A minibinder against acetylglutamate kinase

The starting design was a three-helix binder of 63 residues, modelled against a largely helical site on acetylglutamate kinase from Bacillota.

Target sequence: MLWEQHSAWTRMAITSIVFNLPDEKYTVNRLLRNPLDFGEALKPFYGDTIATNFAELLTKHLTLAADLVKAVIAGDNKKAEELEKNWYKNAEEIATLLGTINPFWSEEEWKRMLFEHLDFVKTEALDMINKDYEASIETYDKLEIQALEMADVMSNGIIKQFPCKFYC

Starting binder: SISMKVILDDKKLFYLEKQLEANPLGDPKIRKKLKKKYKKTKKRYEKYMKKLSPKEALELVFR

The predicted pose of the binder on its target:
Amino acid sequence: MLWEQHSAWTRMAITSIVFNLPDEKYTVNRLLRNPLDFGEALKPFYGDTIATNFAELLTKHLTLAADLVKAVIAGDNKKAEELEKNWYKNAEEIATLLGTINPFWSEEEWKRMLFEHLDFVKTEALDMINKDYEASIETYDKLEIQALEMADVMSNGIIKQFPCKFYC
Amino acid sequence: SISMKVILDDKKLFYLEKQLEANPLGDPKIRKKLKKKYKKTKKRYEKYMKKLSPKEALELVFR
Repeated sequence: MLWEQHSAWTRMAITSIVFNLPDEKYTVNRLLRNPLDFGEALKPFYGDTIATNFAELLTKHLTLAADLVKAVIAGDNKKAEELEKNWYKNAEEIATLLGTINPFWSEEEWKRMLFEHLDFVKTEALDMINKDYEASIETYDKLEIQALEMADVMSNGIIKQFPCKFYC
Repeated sequence: SISMKVILDDKKLFYLEKQLEANPLGDPKIRKKLKKKYKKTKKRYEKYMKKLSPKEALELVFR
């Protein structure tokens, strides 16, 4: 559910922003549920403080992505460059948190996977802006598969860290 | 499928929460009906989740 919904609602939000659709506010609001749902899923394993911190980092991640797309459309290249730097830095912060809380999650591997994910999201958005709709959709299919690989890394690490919750 | 029933009840719970949040001072009779429907849907969701192994349930949530 969560990583699939993350990918799908991100593309829907990008579409609403790029084409100036009247549903943008509502689509972005639906996307911003996703970090909160991730927090609720993590809470039974890591507690309220870690779950809240992750949800806040992921909310910032999604806001930075939306603002980056808006800056690119507006032709504000200086702001787009700053937002992109902050977006990748935020992804590093997420990787650091994940690498800190679970010994079966590598910070370096999470950074690699998250940067790969950001590269896909950036590519699907740029393809859409450039009216390369077939290429944008092909990038989304790759992005969806990559997001489901991250979902399995996340699930497997939790199972390894808390084996009695799954095998007792 | 049990996985589909879990997904459907998760969505129902989200929208019931949104209805209750939108009208905190709304008609007490309507709010009571919404709270009862929430409890029933929550129990059904938990029943379906228990039909999955703990591993299957976690994988379903994250995927």

The binder's third helix laid L58 and F62 against a hydrophobic surface that included the target's F38, F45, I158 and F166. Binder residues 60 to 63 made backbone hydrogen bonds with the target's first residues, while the first helix reached the target's M1 and R33. All structures and binding effects here came from a prediction model, with no laboratory measurement. Each mutant was built from, and compared with, the best design so far, called the reference.

We began with L58N/F62Y/R63F. L58 and F62 had filled the hydrophobic surface, and R63 had formed a salt bridge with the target's D152. Predicted binding was severely impaired. No reliable pose emerged, so there were no new contacts to read. Adding polar groups to a greasy patch while removing a charge pair was a plausible cause.

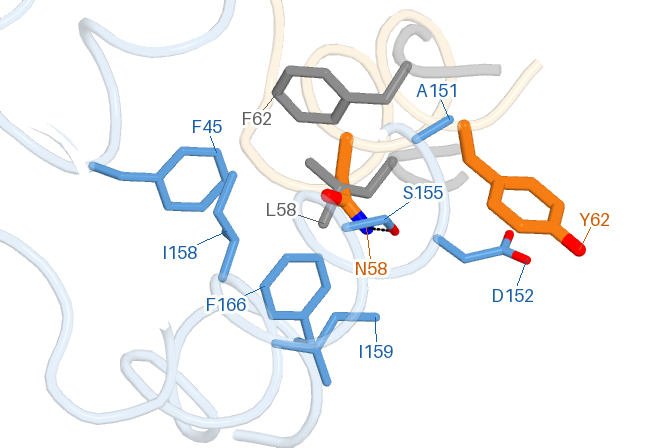
F62Y and L58N near the target's F45, I158 and F166, with old side chains gray, new ones orange and target residues blue. Dashes in these pictures mark polar contacts in a single prediction; the description keeps to bonds found in a majority of the models.

Next came F14L/E59K/L60V. F14 had rested on the target's R33, E59 had grazed S155 and N156, and L60 had bonded to M1 through its backbone. Carrying these, the binder was about unchanged in predicted binding, and the reference stayed. L14 lay on the target's A8 and W9, K59 reached I159, and V60 kept the backbone bond, which needs no particular side chain.

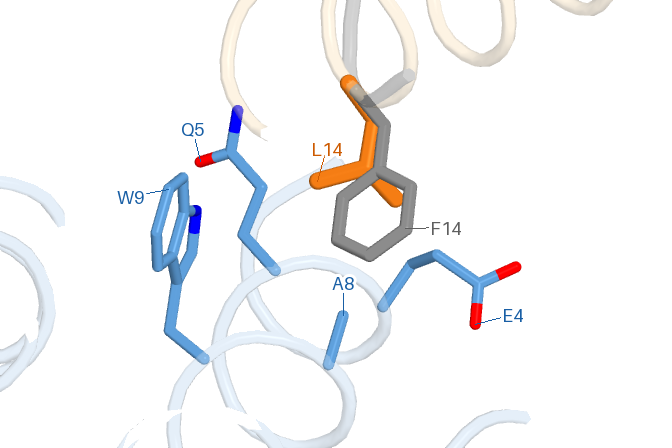
F14L beside the target's E4, Q5, A8 and W9, with the old binder laid onto the new pose.

L58W/L60V/R63I replaced the leucine on the target's F45 and I158, the leucine bonded to M1, and the arginine paired with D152. This binder was expected to rank far below the reference. The model could not place it with confidence. Tryptophan may have been too bulky, and isoleucine could not pair with an aspartate.

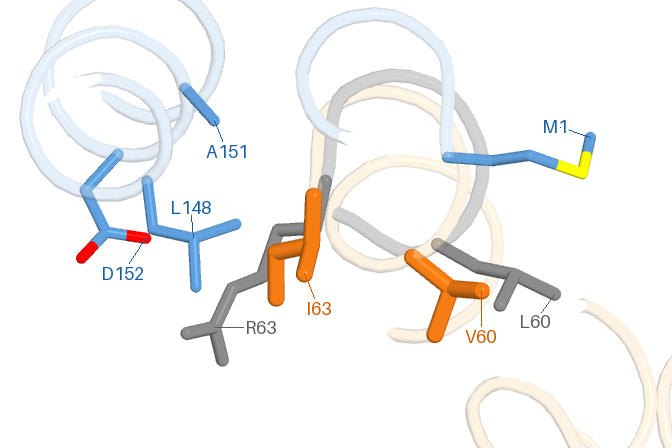
R63I and L60V with the target's M1, L148, A151 and D152.

L58A/L60I/R63L changed the same positions, which faced the target's hydrophobic surface, M1 and D152. The predicted direction was steeply downward. Again no dependable pose formed. Whether residue 58 grew or shrank, replacing it together with R63 seemed more than the interface could bear.

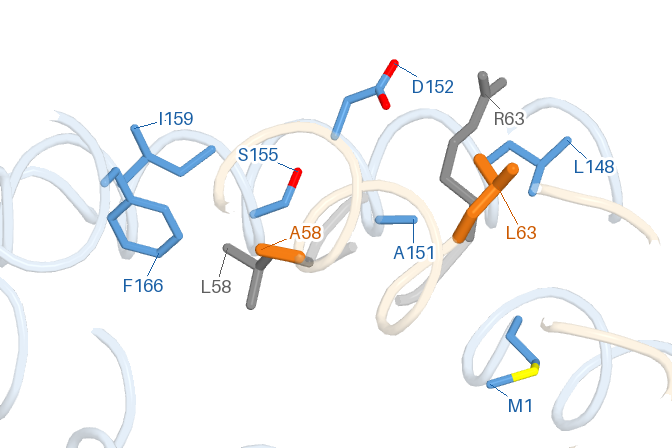
R63L and L58A with the target's L148, D152, I159 and F166.

In E21H/S53P/V61I, neither E21 nor S53 had held a steady contact, while V61 had leaned on the target's L2 and bonded to the backbone of M1 and L2. The mutant outperformed the reference in the model and replaced it. H21 settled against the target's W9, Y26 and R30, hydrogen bonding to the Y26 backbone. The binder's F14 moved onto A8 and M12, and its E17 paired with R30. I61 kept the valine's contacts, and P53 made none. A better-seated first helix probably helped, though no mutation was tested alone.

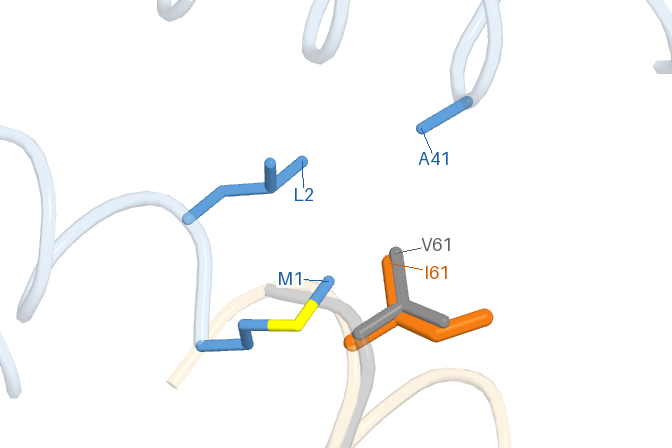
V61I beside the target's M1, L2 and A41.

F14I/E17D/R63N altered the ring on the target's A8 and M12, the glutamate bridging R30 and R33, and the arginine on L148 and D152. It seemed to hurt predicted binding. I14 touched Q5 instead, the shorter D17 met W9 and R30 but lost R33, and N63 kept only backbone bonds. Weaker charge pairing may have contributed.

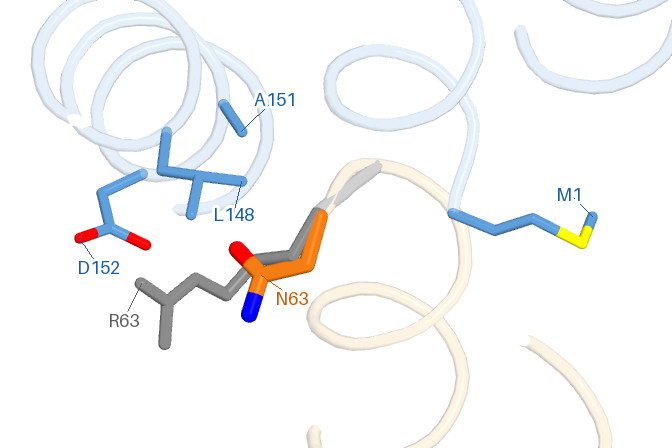
R63N with the target's M1, L148, A151 and D152.

Then came P54N/K55L/L58A. P54 had touched the target's F166, K55 had touched I159, and L58 had spanned both along with F45, S155 and I158. Computed binding was impaired. N54 and L55 kept their neighbors, and N54 added a hydrogen bond to the target's K165 backbone, but A58 reached only F166. Alanine likely left the hydrophobic surface underfilled.

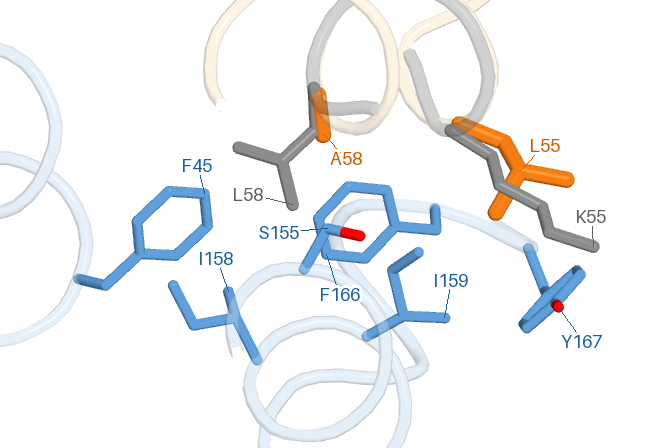
L58A and K55L with the target's F45, I158, I159 and F166.

F14S/K18Y/R63Q replaced the ring on the target's A8 and M12, a lysine skimming W9 and M12, and the partner of D152. The binder was essentially unchanged in modelled binding and was not kept. S14 hydrogen bonded to the target's R33, Y18 found no steady partner, and Q63 bonded to the backbone of M1, W3 and E4. The D152 salt bridge was apparently dispensable here, perhaps offset by the new hydrogen bonds.

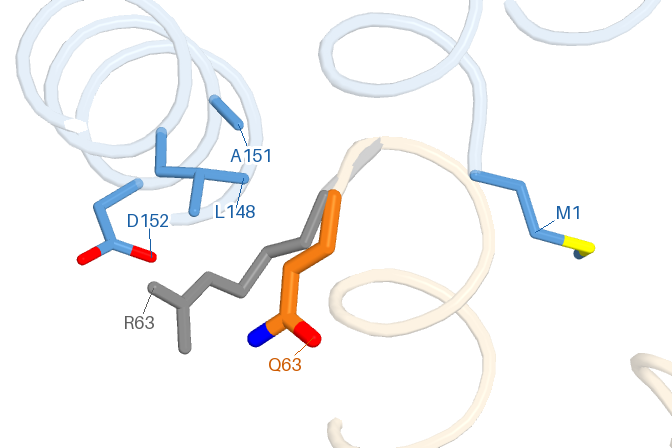
R63Q with the target's M1, L148, A151 and D152.

F14Y/E17F/R63H changed the residues contacting the target's A8 and M12, its R30 and R33, and its D152. The model placed this binder far below the reference. Y14 made only glancing contact, F17 traded its salt bridges for packing on the target's W9 and M12, and the binder's H21 left W9 and Y26. H63 still hydrogen bonded to D152, so a displaced first helix may have been the larger problem.

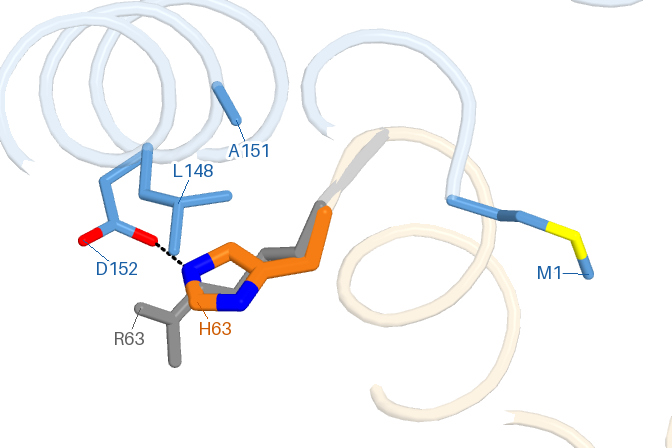
R63H with the target's M1, L148, A151 and D152.

H21N/L58S/F62M replaced the histidine on the target's W9, Y26 and R30, along with both large residues on the hydrophobic surface. Predicted binding went down. N21 held the target's W9 and Y26 and hydrogen bonded to T27, but S58 touched only F166, and M62 lost L2, F38, A41 and I158. Thinner hydrophobic packing was the likely cost.

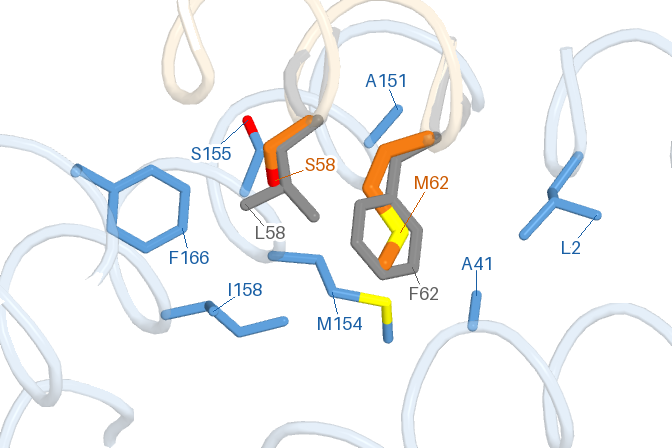
F62M and L58S with the target's L2, A41, M154, I158 and F166.

In D10Y/F14R/L58F, D10 had touched the target's M1, F14 had covered A8 and M12, and L58 had sat among F45, I158 and F166. The mutant underperformed the reference in the prediction. Y10 lay on the target's M1 and E4, R14 paired with E4, and F58 kept all the leucine's neighbors. However, the binder's P54 left F166, E17 left R33 and H21 left Y26, suggesting that larger side chains had nudged the helices out of place.

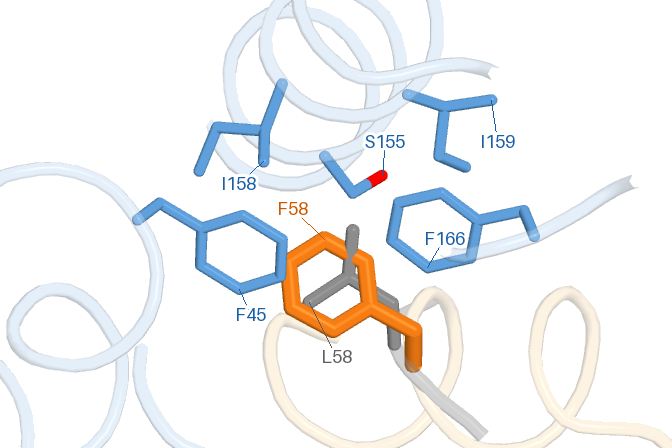
L58F among the target's F45, S155, I158, I159 and F166.

H21E/L60H changed the histidine against the target's W9, Y26 and R30 and the leucine bonded to M1. It looked neutral for predicted binding, so the reference stood. E21 still lay on the target's W9 and R30, the binder's P24 picked up Y26, and H60 kept the backbone bond. Histidine 21 alone therefore seemed unlikely to explain the earlier gain.

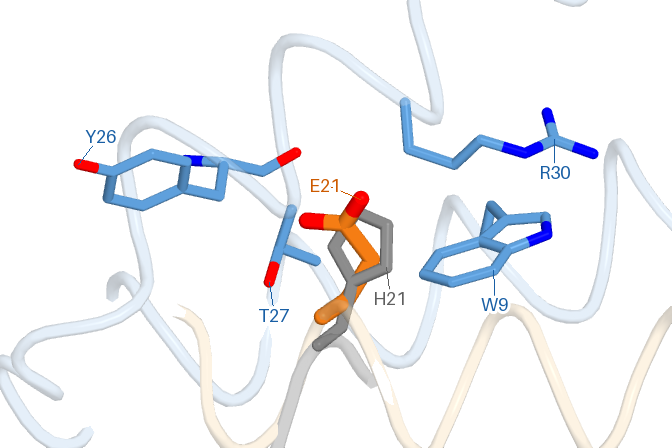
H21E with the target's W9, Y26, T27 and R30.

E17F/Y38I removed the glutamate bridging the target's R30 and R33 and a second-helix tyrosine that brushed R33. Binding was predicted to be impaired. Neither new residue found a steady contact, and the binder's F14 and H21 lost M12 and Y26, respectively. The acid had probably helped hold the first helix against those arginines.

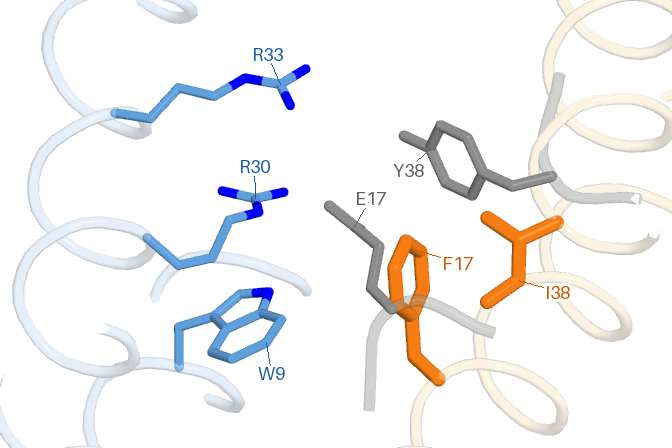
E17F and Y38I near the target's W9, R30 and R33.

Next was F14L/K18M, where F14 had lain on the target's A8 and M12 and K18 had only skimmed W9 and M12. Carrying this pair, the binder was improved in computed binding and became the reference. L14 stayed on the target's A8, M18 took over M12, and the binder's E17 packed against R30. A flexible, uncharged methionine plausibly suited this nonpolar patch better than lysine, though the two mutations shared the credit.

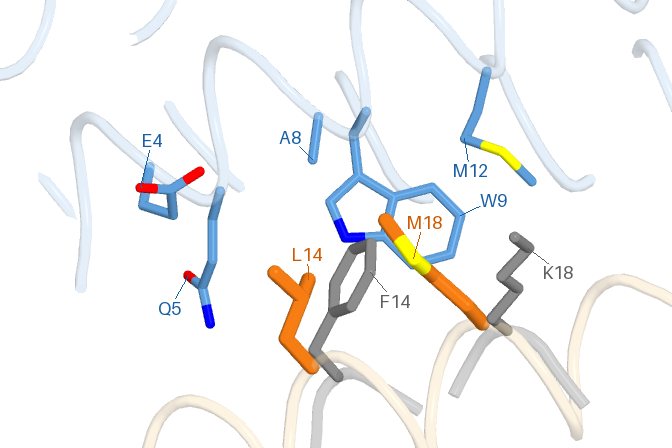
F14L and K18M with the target's A8, W9 and M12.

M18L/P54I/E59T changed the methionine on the target's M12, the proline on F166, and a glutamate at the fringe of S155 and I159. This binder was expected to rank below the reference. L18 touched the target's W9 and M12, I54 kept F166, and T59 stayed peripheral. The binder's E17 lost its packing on R30, but the contacts offered no clear explanation.

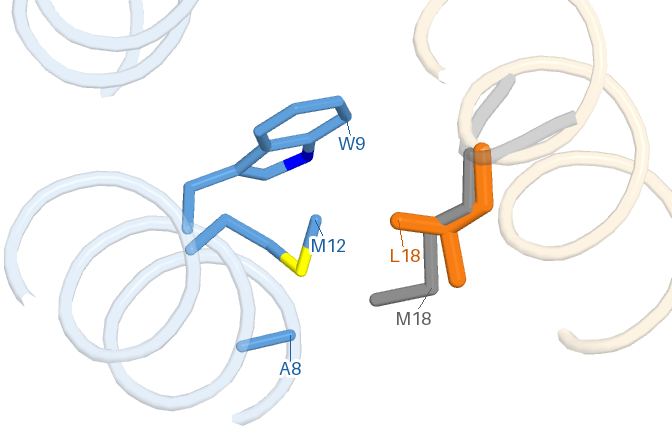
M18L beside the target's A8, W9 and M12.

In E17D/Y45L/F62V, E17 had engaged the target's W9, R30 and R33, Y45 had touched M1, and F62 had reached from L2 and F38 across to I158. The computed direction was downward. D17 and L45 preserved their contacts, whereas V62 packed only against the target's A151 and M154. Valine was probably too small for the space the ring had filled.

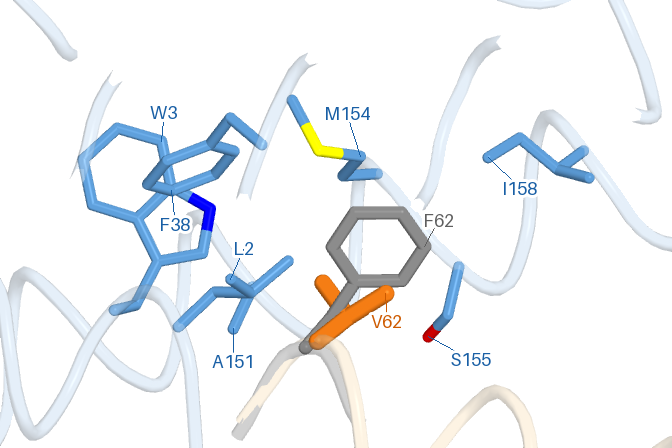
F62V with the target's L2, W3, F38, A151, M154 and I158.

M18E/H21E/E59I replaced the methionine on the target's M12, the histidine on W9, Y26 and T27, and the glutamate near I159. The mutant underperformed the reference in the model. E18 still touched the target's M12, E21 kept only W9, and I59 gained I159. Since glutamate 21 had been tolerated before, the added charge against M12 was a reasonable suspect.

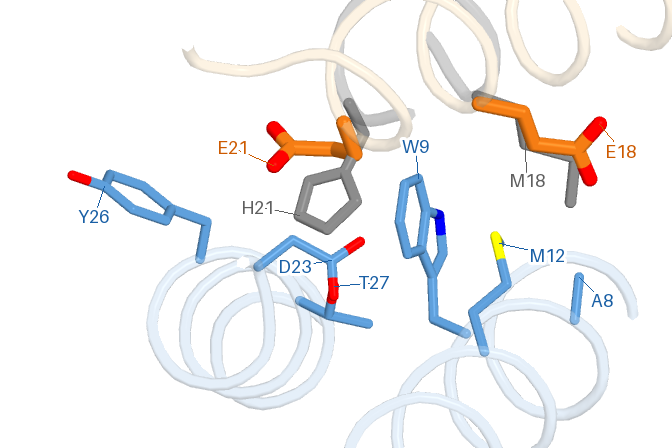
H21E and M18E with the target's W9, M12, Y26 and T27.

E17I/I61L/F62Y changed the partner of the target's R30 and R33, the isoleucine on L2, and the ring among F38, A41 and M154. It appeared to hurt modelled binding. L61 and Y62 kept their contacts, but I17 retained only the target's W9, and the binder's K42 came near the like-charged R33. Lost salt bridges, or a hydroxyl in nonpolar surroundings, could have been responsible.

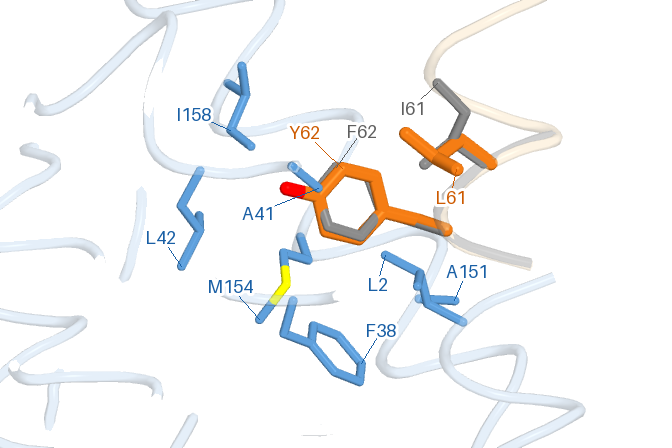
F62Y and I61L with the target's L2, F38, A41, M154 and I158.

In S3F/K55E/L60V, S3 had made no steady contact, K55 had touched the target's I159, and L60 had bonded to the M1 backbone. Predicted binding was improved, and this mutant became the reference. E55 spread across the target's I159, F166 and Y167, V60 kept its bond, and F3 stayed clear of the target. The binder's K11 paired with E4 and E144, and its D10 bonded to the M1 backbone. These wider contacts may explain the gain, which could not be assigned to one mutation.

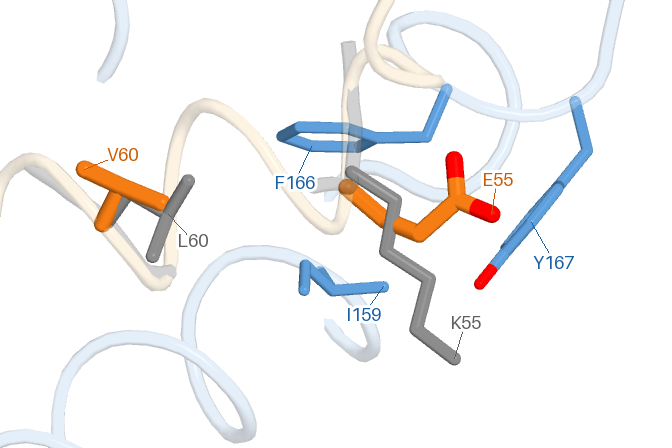
K55E and L60V with the target's I159, F166 and Y167.

That design was the best overall, with a confidently modelled interface and a predicted rank far above the start. It carried S3F/F14L/K18M/E21H/S53P/K55E/L60V/V61I.

Final binder: SIFMKVILDDKKLLYLEMQLHANPLGDPKIRKKLKKKYKKTKKRYEKYMKKLPPEEALEVIFR

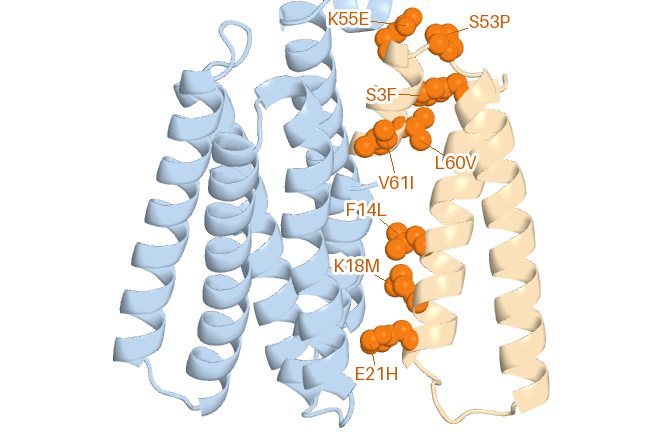
The final complex, with the target pale blue, the binder pale orange and side chains that differ from the start as orange spheres.

So what did this target want? The predictions favored leucine at binder position 58 and phenylalanine at 62, filling the surface around the target's F38, F45, I158 and F166. Every mutant that changed either fared worse, although always with other mutations present. Binder residues 60 to 63 supplied backbone bonds to the target's M1 through E4. Position 60 tolerated varied side chains, isoleucine suited 61, and arginine at 63 paired with the target's D152, with glutamine a possible substitute. Proline 54 and glutamate 55 covered the edge around the target's F166.

On the binder's first helix, the predictions favored glutamate 17 facing the target's R30, leucine 14 and methionine 18 over A8, W9 and M12, and lysine 11 near E4 and E144. Histidine 21 fitted against the target's W9 and Y26 but appeared replaceable. The model argued against shrinking, enlarging or adding polarity to binder residues 58 and 62, against replacing glutamate 17, especially with a hydrophobic residue, and more tentatively against an acid at 18. Above all, it disfavored replacing L58 while also making position 63 hydrophobic.